# Substitutions in a minibinder against a thioesterase domain-containing protein

The target is a thioesterase domain-containing protein from Saccharomycetales.

Target sequence: MLISSDLIPEAHRVNHVGLGLLNSPKKINIGPLIFINPEKGEMYSFCRLNSNLVGTDGKIHNGVISTLMDESLCFCGFPKLPSKRGVTARLSINYHAKAAPDSMVMLVAKVTNHHNRKCVINGHIETYDEKSLKKPEVIADGECILVQPKWFKYFDWVHLF

Starting binder: GEEEKVERLAEIFRDIARQGFPLIAESGGLIINEFKNGRYVVRIISEDRREEREYKSAREAARFYLDNADELFDLIVSGYEAMKRKQ

However plausible they look, all structures and binding effects here are computed, not measured.

Round 1. According to the prediction, Tyr80Val makes the binder much worse at holding the target. Tyr80, in the binder's third helix, packs against target Phe35. Valine still reaches that ring, but the binder shifts, and Pro22 and Glu26 in its first strand lose their backbone hydrogen bonds to target Ile36 and Pro32. The tyrosine's bulk probably helps keep that strand aligned, and the starting binder remains the working design.

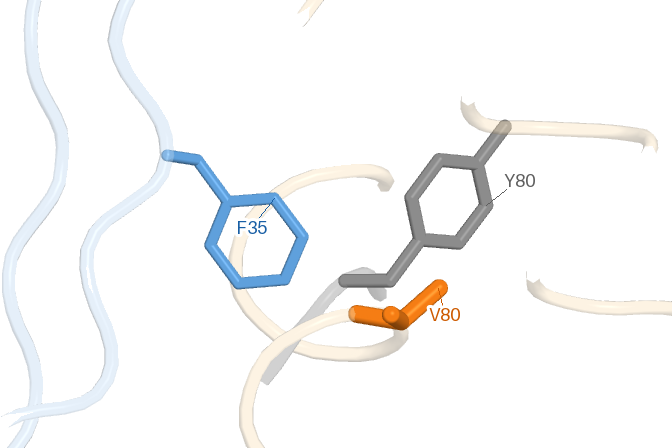
Tyr80Val beside target Phe35, with the old side chain gray, the new one orange and target residues blue. The close-ups each come from a single predicted structure, whose polar contacts are dashed; only those that persist from model to model count as bonds in the text.

Round 2. Ile45Trp probably binds more loosely than the working design in the model, and is dropped. Neither side chain at this site in the binder's third strand makes steady contact with the target. Yet the binder moves, gaining a hydrogen bond from Arg85 to target Ser132 while losing the Glu26 backbone bond and Leu75's packing on target Pro32 and Glu130. The cost looks indirect, perhaps from accommodating the large indole.

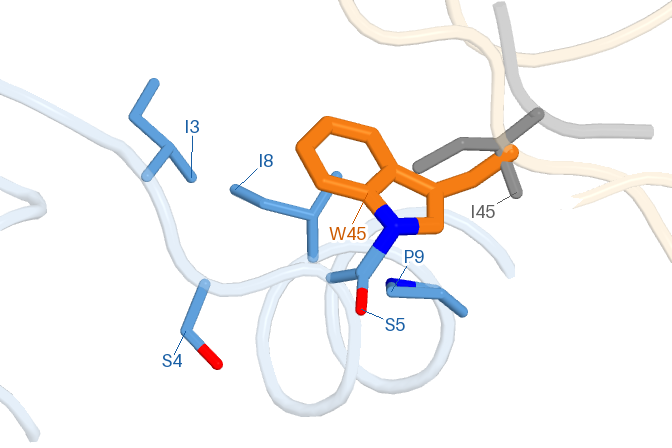
Ile45Trp near target Ile3, Ser4 and Ile8, with the old binder laid onto the new pose.

Round 3. It seems that Gly79Ala favors binding in the model, so it enters the working design. Gly79, in the third helix, offers only a backbone hydrogen bond to target Tyr128. Alanine keeps that bond and, as the pose adjusts, packs against target Leu33 and Phe46. Its methyl group plausibly fills a small hydrophobic gap, and alanine also suits a helix better than glycine.

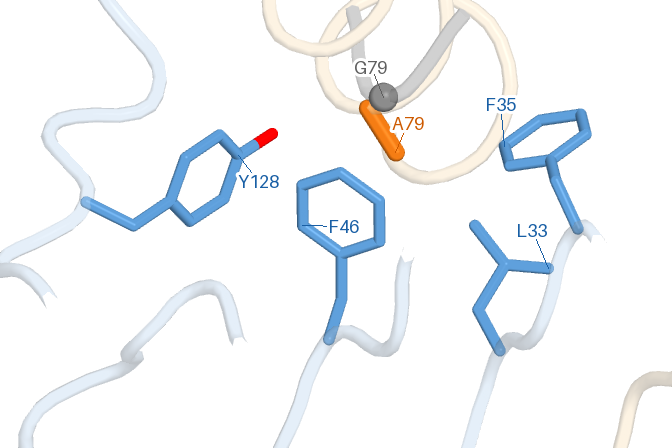
Gly79Ala among target Leu33, Phe35, Phe46 and Tyr128.

Round 4. Phe21Tyr is predicted to leave the binder no better or worse at holding the target, and is not kept. The ring, on a binder loop, lies against target Phe35, Ile36, Asn37, Glu42 and Tyr44 either way. The added hydroxyl hydrogen-bonds to Glu42, but that may only replace bonds both groups would otherwise make with water.

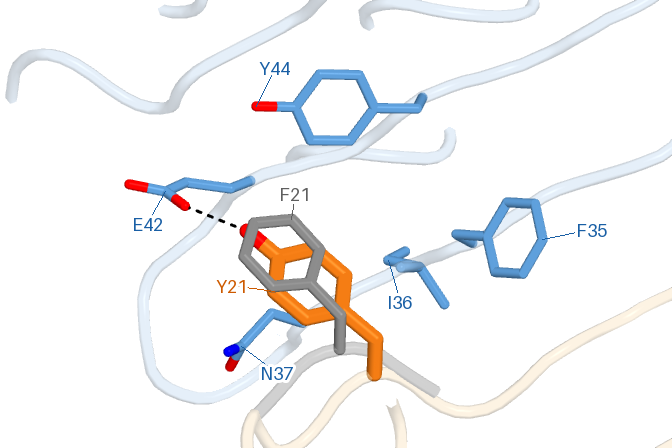
Phe21Tyr with target Phe35, Ile36, Asn37, Glu42 and Tyr44.

Round 5. Ala79Gln is flagged as probably far looser than the working design, so alanine stays. Glutamine retains alanine's contacts and adds packing on target Tyr128, but the binder is displaced. Pro22 loses its backbone bond, and Leu23 and Ile24 come away from target Phe35 and Phe75. Despite new hydrogen bonds elsewhere, a long polar side chain appears to fit this hydrophobic gap badly.

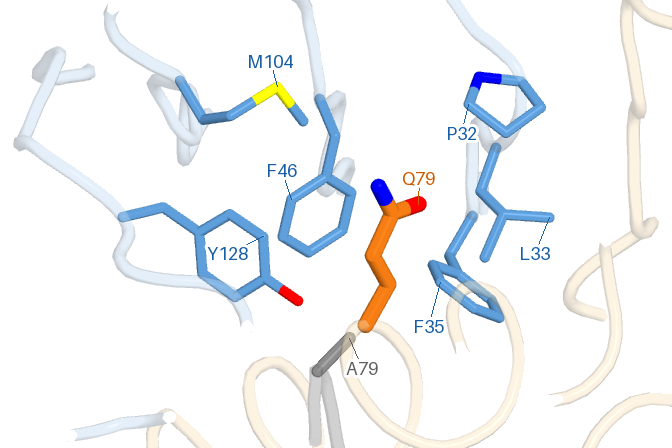
Ala79Gln among target Leu33, Phe35, Phe46 and Tyr128.

Round 6. Ala79Ile comes out of the calculation as strongly unfavorable to binding and is discarded. Isoleucine extends alanine's packing to target Phe35 and Tyr128, yet the pose shifts and Glu26 loses its backbone bond. Since polar and nonpolar replacements both fare badly, size is the likely limit: there seems to be room for a methyl group and little more.

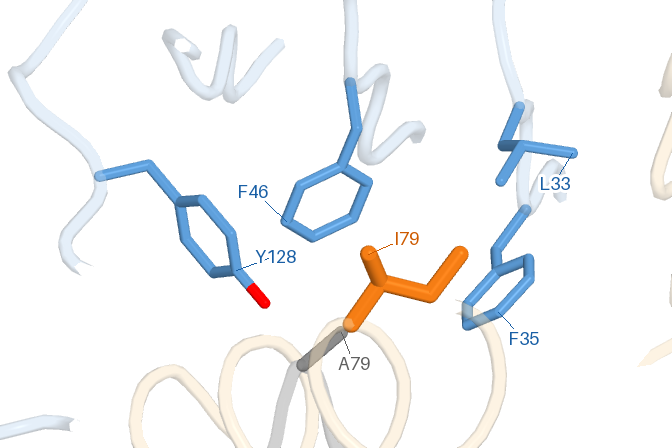
Ala79Ile against target Leu33, Phe35, Phe46 and Tyr128.

Round 7. By the prediction, Ala82Tyr weakens the binder's hold, and it is set aside. Ala82, a helical turn beyond Ala79, rests on target Phe46 and Tyr128. Tyrosine also reaches target Met106 and hydrogen-bonds to target Glu126. However, binder Ser78 and Ala79 lose their bonds to Tyr128, and Glu26 loses its backbone bond, suggesting that the ring pushes the binder out of position.

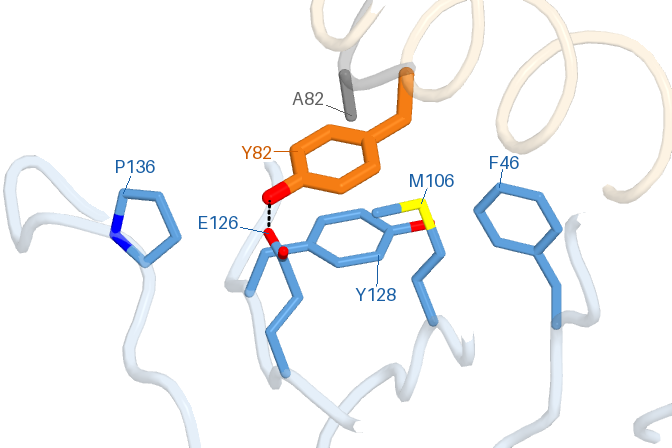
Ala82Tyr with target Phe46, Met106, Glu126 and Tyr128.

Round 8. Leu23Arg registers in the model as probably much looser than the working design, which stands. Leu23, in the first strand, packs on target Leu33 and Phe35, whereas arginine leaves both for target Ile36. The binder shifts, and Pro22 and Ile24 lose their backbone bonds to target Ile36 and Ile34. A charged group is presumably too costly to bury on this hydrophobic patch.

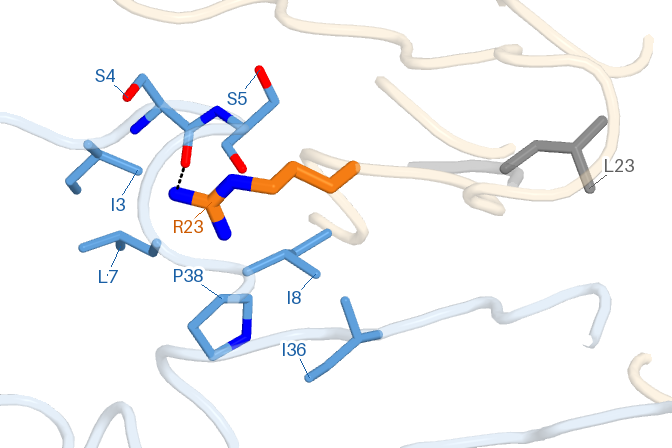
Leu23Arg near target Ile36 and Pro38, with the old binder laid onto the new pose.

Round 9. Glu34Gln appears highly unfavorable to predicted binding and is not adopted. Glu34, in the binder's second strand, only grazes target Leu2, and glutamine has no lasting contact. Even so, the pose changes, costing the Pro22 backbone bond and Leu75's packing on target Leu33. The residue's own contacts do not explain so large an effect.

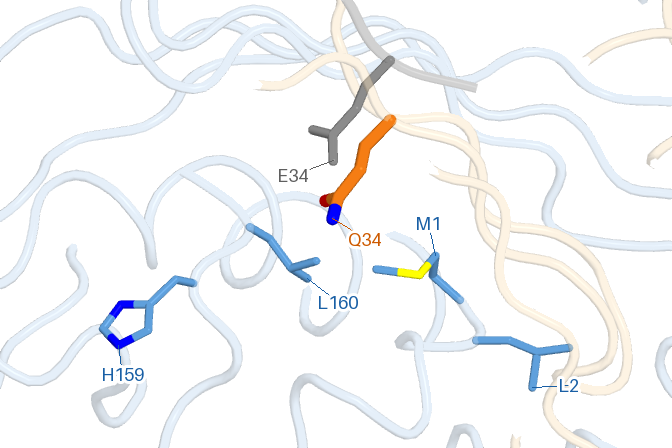
Glu34Gln near target Met1, Leu2, His159 and Leu160.

Round 10. With Ile45Leu, the predicted hold on the target is about the same, and isoleucine stays. Neither residue touches the target consistently, and the other contacts are unchanged. Together with the tryptophan result, this suggests that the position tolerates a similar aliphatic side chain more readily than extra bulk.

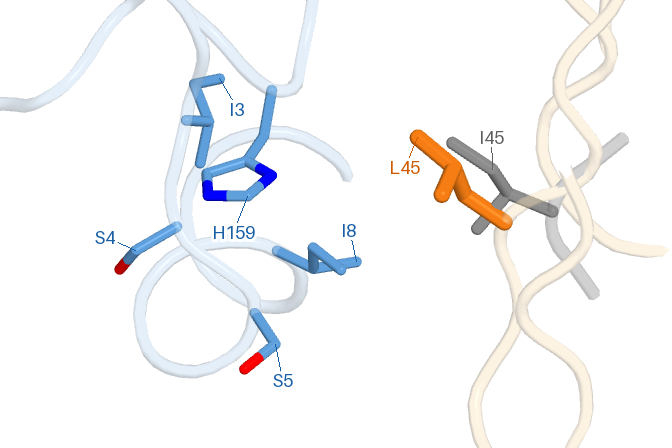
Ile45Leu near target Ile3, Ser4, Ile8 and His159.

Round 11. Leu23Ile is computed to be probably looser than the working design, so leucine is retained. Isoleucine keeps the contact with target Phe35 but misses target Leu33, and Glu26 loses its backbone bond. Hydrophobicity alone seems insufficient here, as branching next to the backbone may prevent the side chain from spanning both target residues.

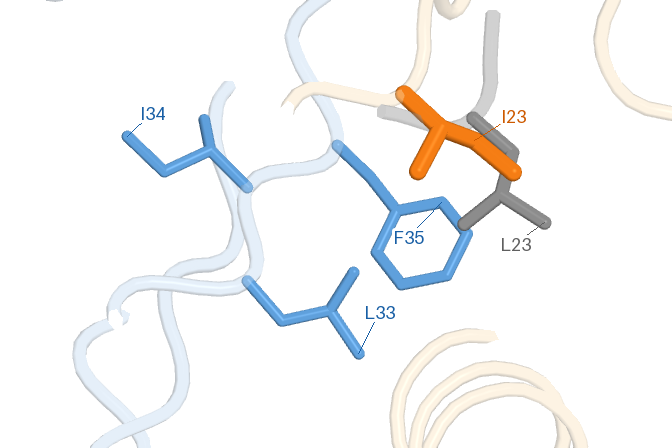
Leu23Ile beside target Leu33, Ile34 and Phe35.

Round 12. Leu23Glu looks very unfavorable to binding in the prediction and is rejected. Glutamate gives up leucine's packing and merely brushes target Phe35 and Ile36. The binder moves, losing the bonds from Gln19 to target Asn37 and from Pro22 to Ile36, along with Ile24's contact with target Phe75. The patch apparently accepts neither sign of charge.

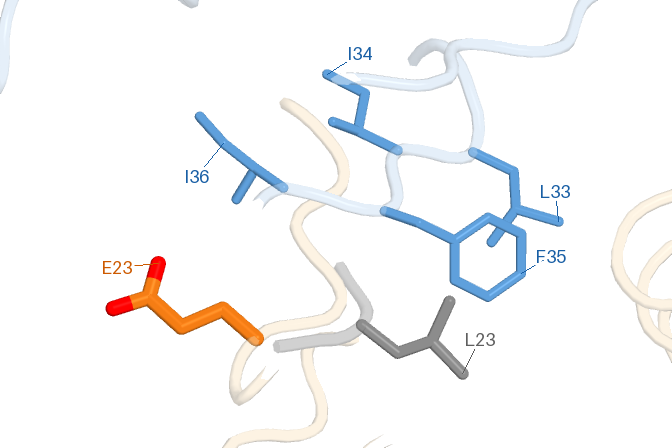
Leu23Glu beside target Leu33, Ile34, Phe35 and Ile36.

Round 13. The model has Arg43Trp making the binder worse at holding the target, and arginine stays. In the working design this third-strand residue is only just in reach of target Met1 and Ile3. Tryptophan packs firmly on Ile3, but Glu26 loses its backbone bond, and Ser78 and Ala79 lose their bonds to target Tyr128. The peripheral gain seems to come at the expense of the main interface.

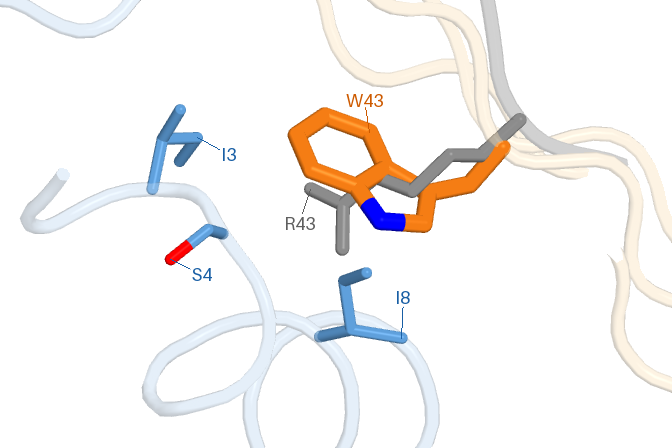
Arg43Trp near target Ile3, Ser4 and Ile8, with the old binder laid onto the new pose.

Round 14. Pro22Ile is flagged as probably tighter in the prediction, and it joins Gly79Ala in the working design. Proline, in the first strand, contributes just its backbone bond to target Ile36. Isoleucine preserves this and packs on target Met1 and Pro38. As the pose adjusts, Glu26 gains packing on target Pro32 and Lys86 leaves target Tyr44. The benefit likely comes from added hydrophobic contact and isoleucine's preference for strands.

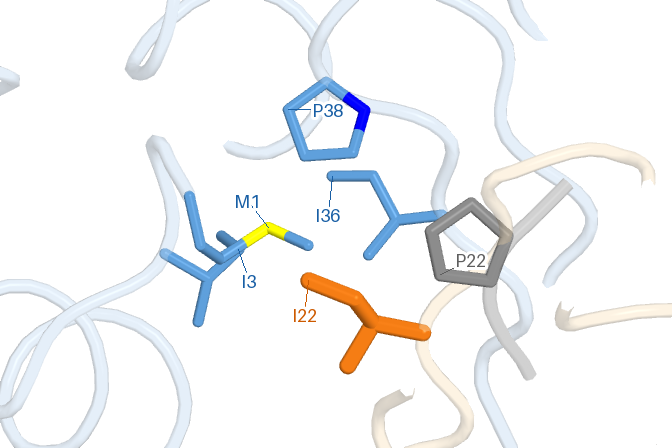
Pro22Ile with target Met1, Ile3, Ile36 and Pro38.

Round 15. Arg85Met seems inconsequential for predicted binding and is not carried forward. Arg85, near the end of the third helix, now makes only glancing contact with target Ser132, and methionine makes none that persists. There was apparently little to lose.

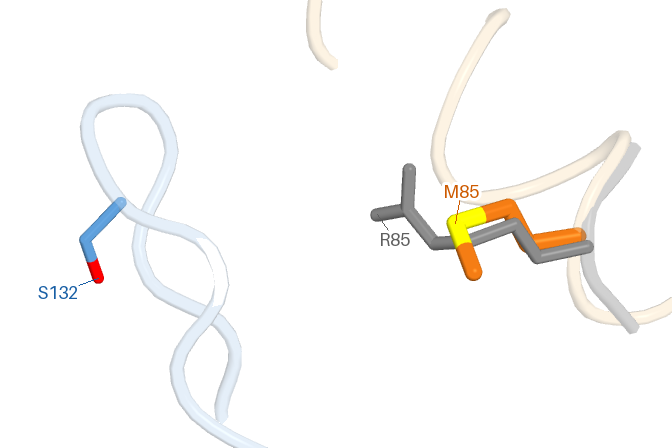
Arg85Met near target Ser132.

Round 16. According to the prediction, Arg85Val holds the target about as well as the working design, which is left unchanged. Valine also lacks steady contact, and binder Glu26 loses its packing on target Pro32 without evident cost. Neither charge nor length appears to matter much at position 85.

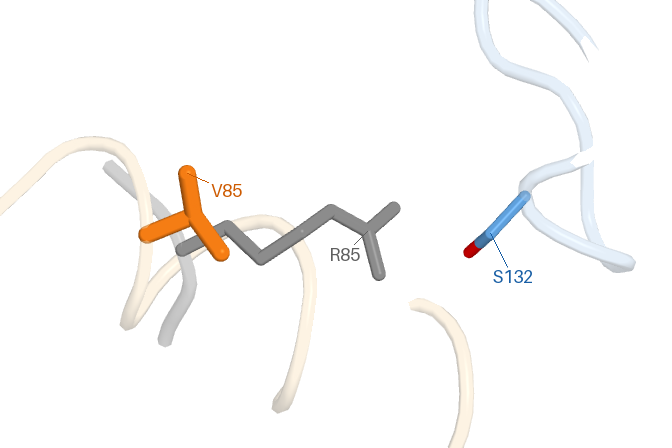
Arg85Val near target Ser132.

The best design carries Pro22Ile+Gly79Ala. It is predicted to bind far better than the starting binder, with a confidently modelled interface.

Final binder: GEEEKVERLAEIFRDIARQGFILIAESGGLIINEFKNGRYVVRIISEDRREEREYKSAREAARFYLDNADELFDLIVSAYEAMKRKQ

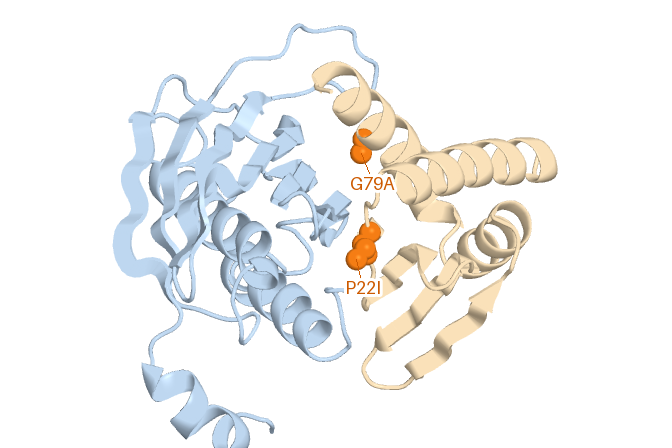
The final complex, with the target pale blue, the binder pale orange and the side chains that differ from the start as orange spheres.

For this target, the predictions favor a binder strand whose residues 22, 24 and 26 pair through the backbone with target Ile36, Ile34 and Pro32. Every substitution predicted to weaken binding breaks at least one of these bonds. Along that strand, they favor isoleucine at 22, reaching target Met1 and Pro38, and leucine at 23, covering target Leu33 and Phe35. Just before it, position 21 takes phenylalanine or tyrosine equally well.

On the third helix, they favor alanine at 79 and 82, close against target Phe46, and tyrosine over valine at 80. Binder Leu75, Ile76 and Met83 extend the hydrophobic face, while Ser78 hydrogen-bonds to target Tyr128 and Lys86 forms a salt bridge with target Glu126, although none of these five was varied. Position 85 is permissive.

The predictions argue against charge or early branching at 23, large side chains at 79 or 82, tryptophan at 43 or 45 and, for unclear reasons, glutamine at 34. Added contacts appear to help only when the strand pairing survives them.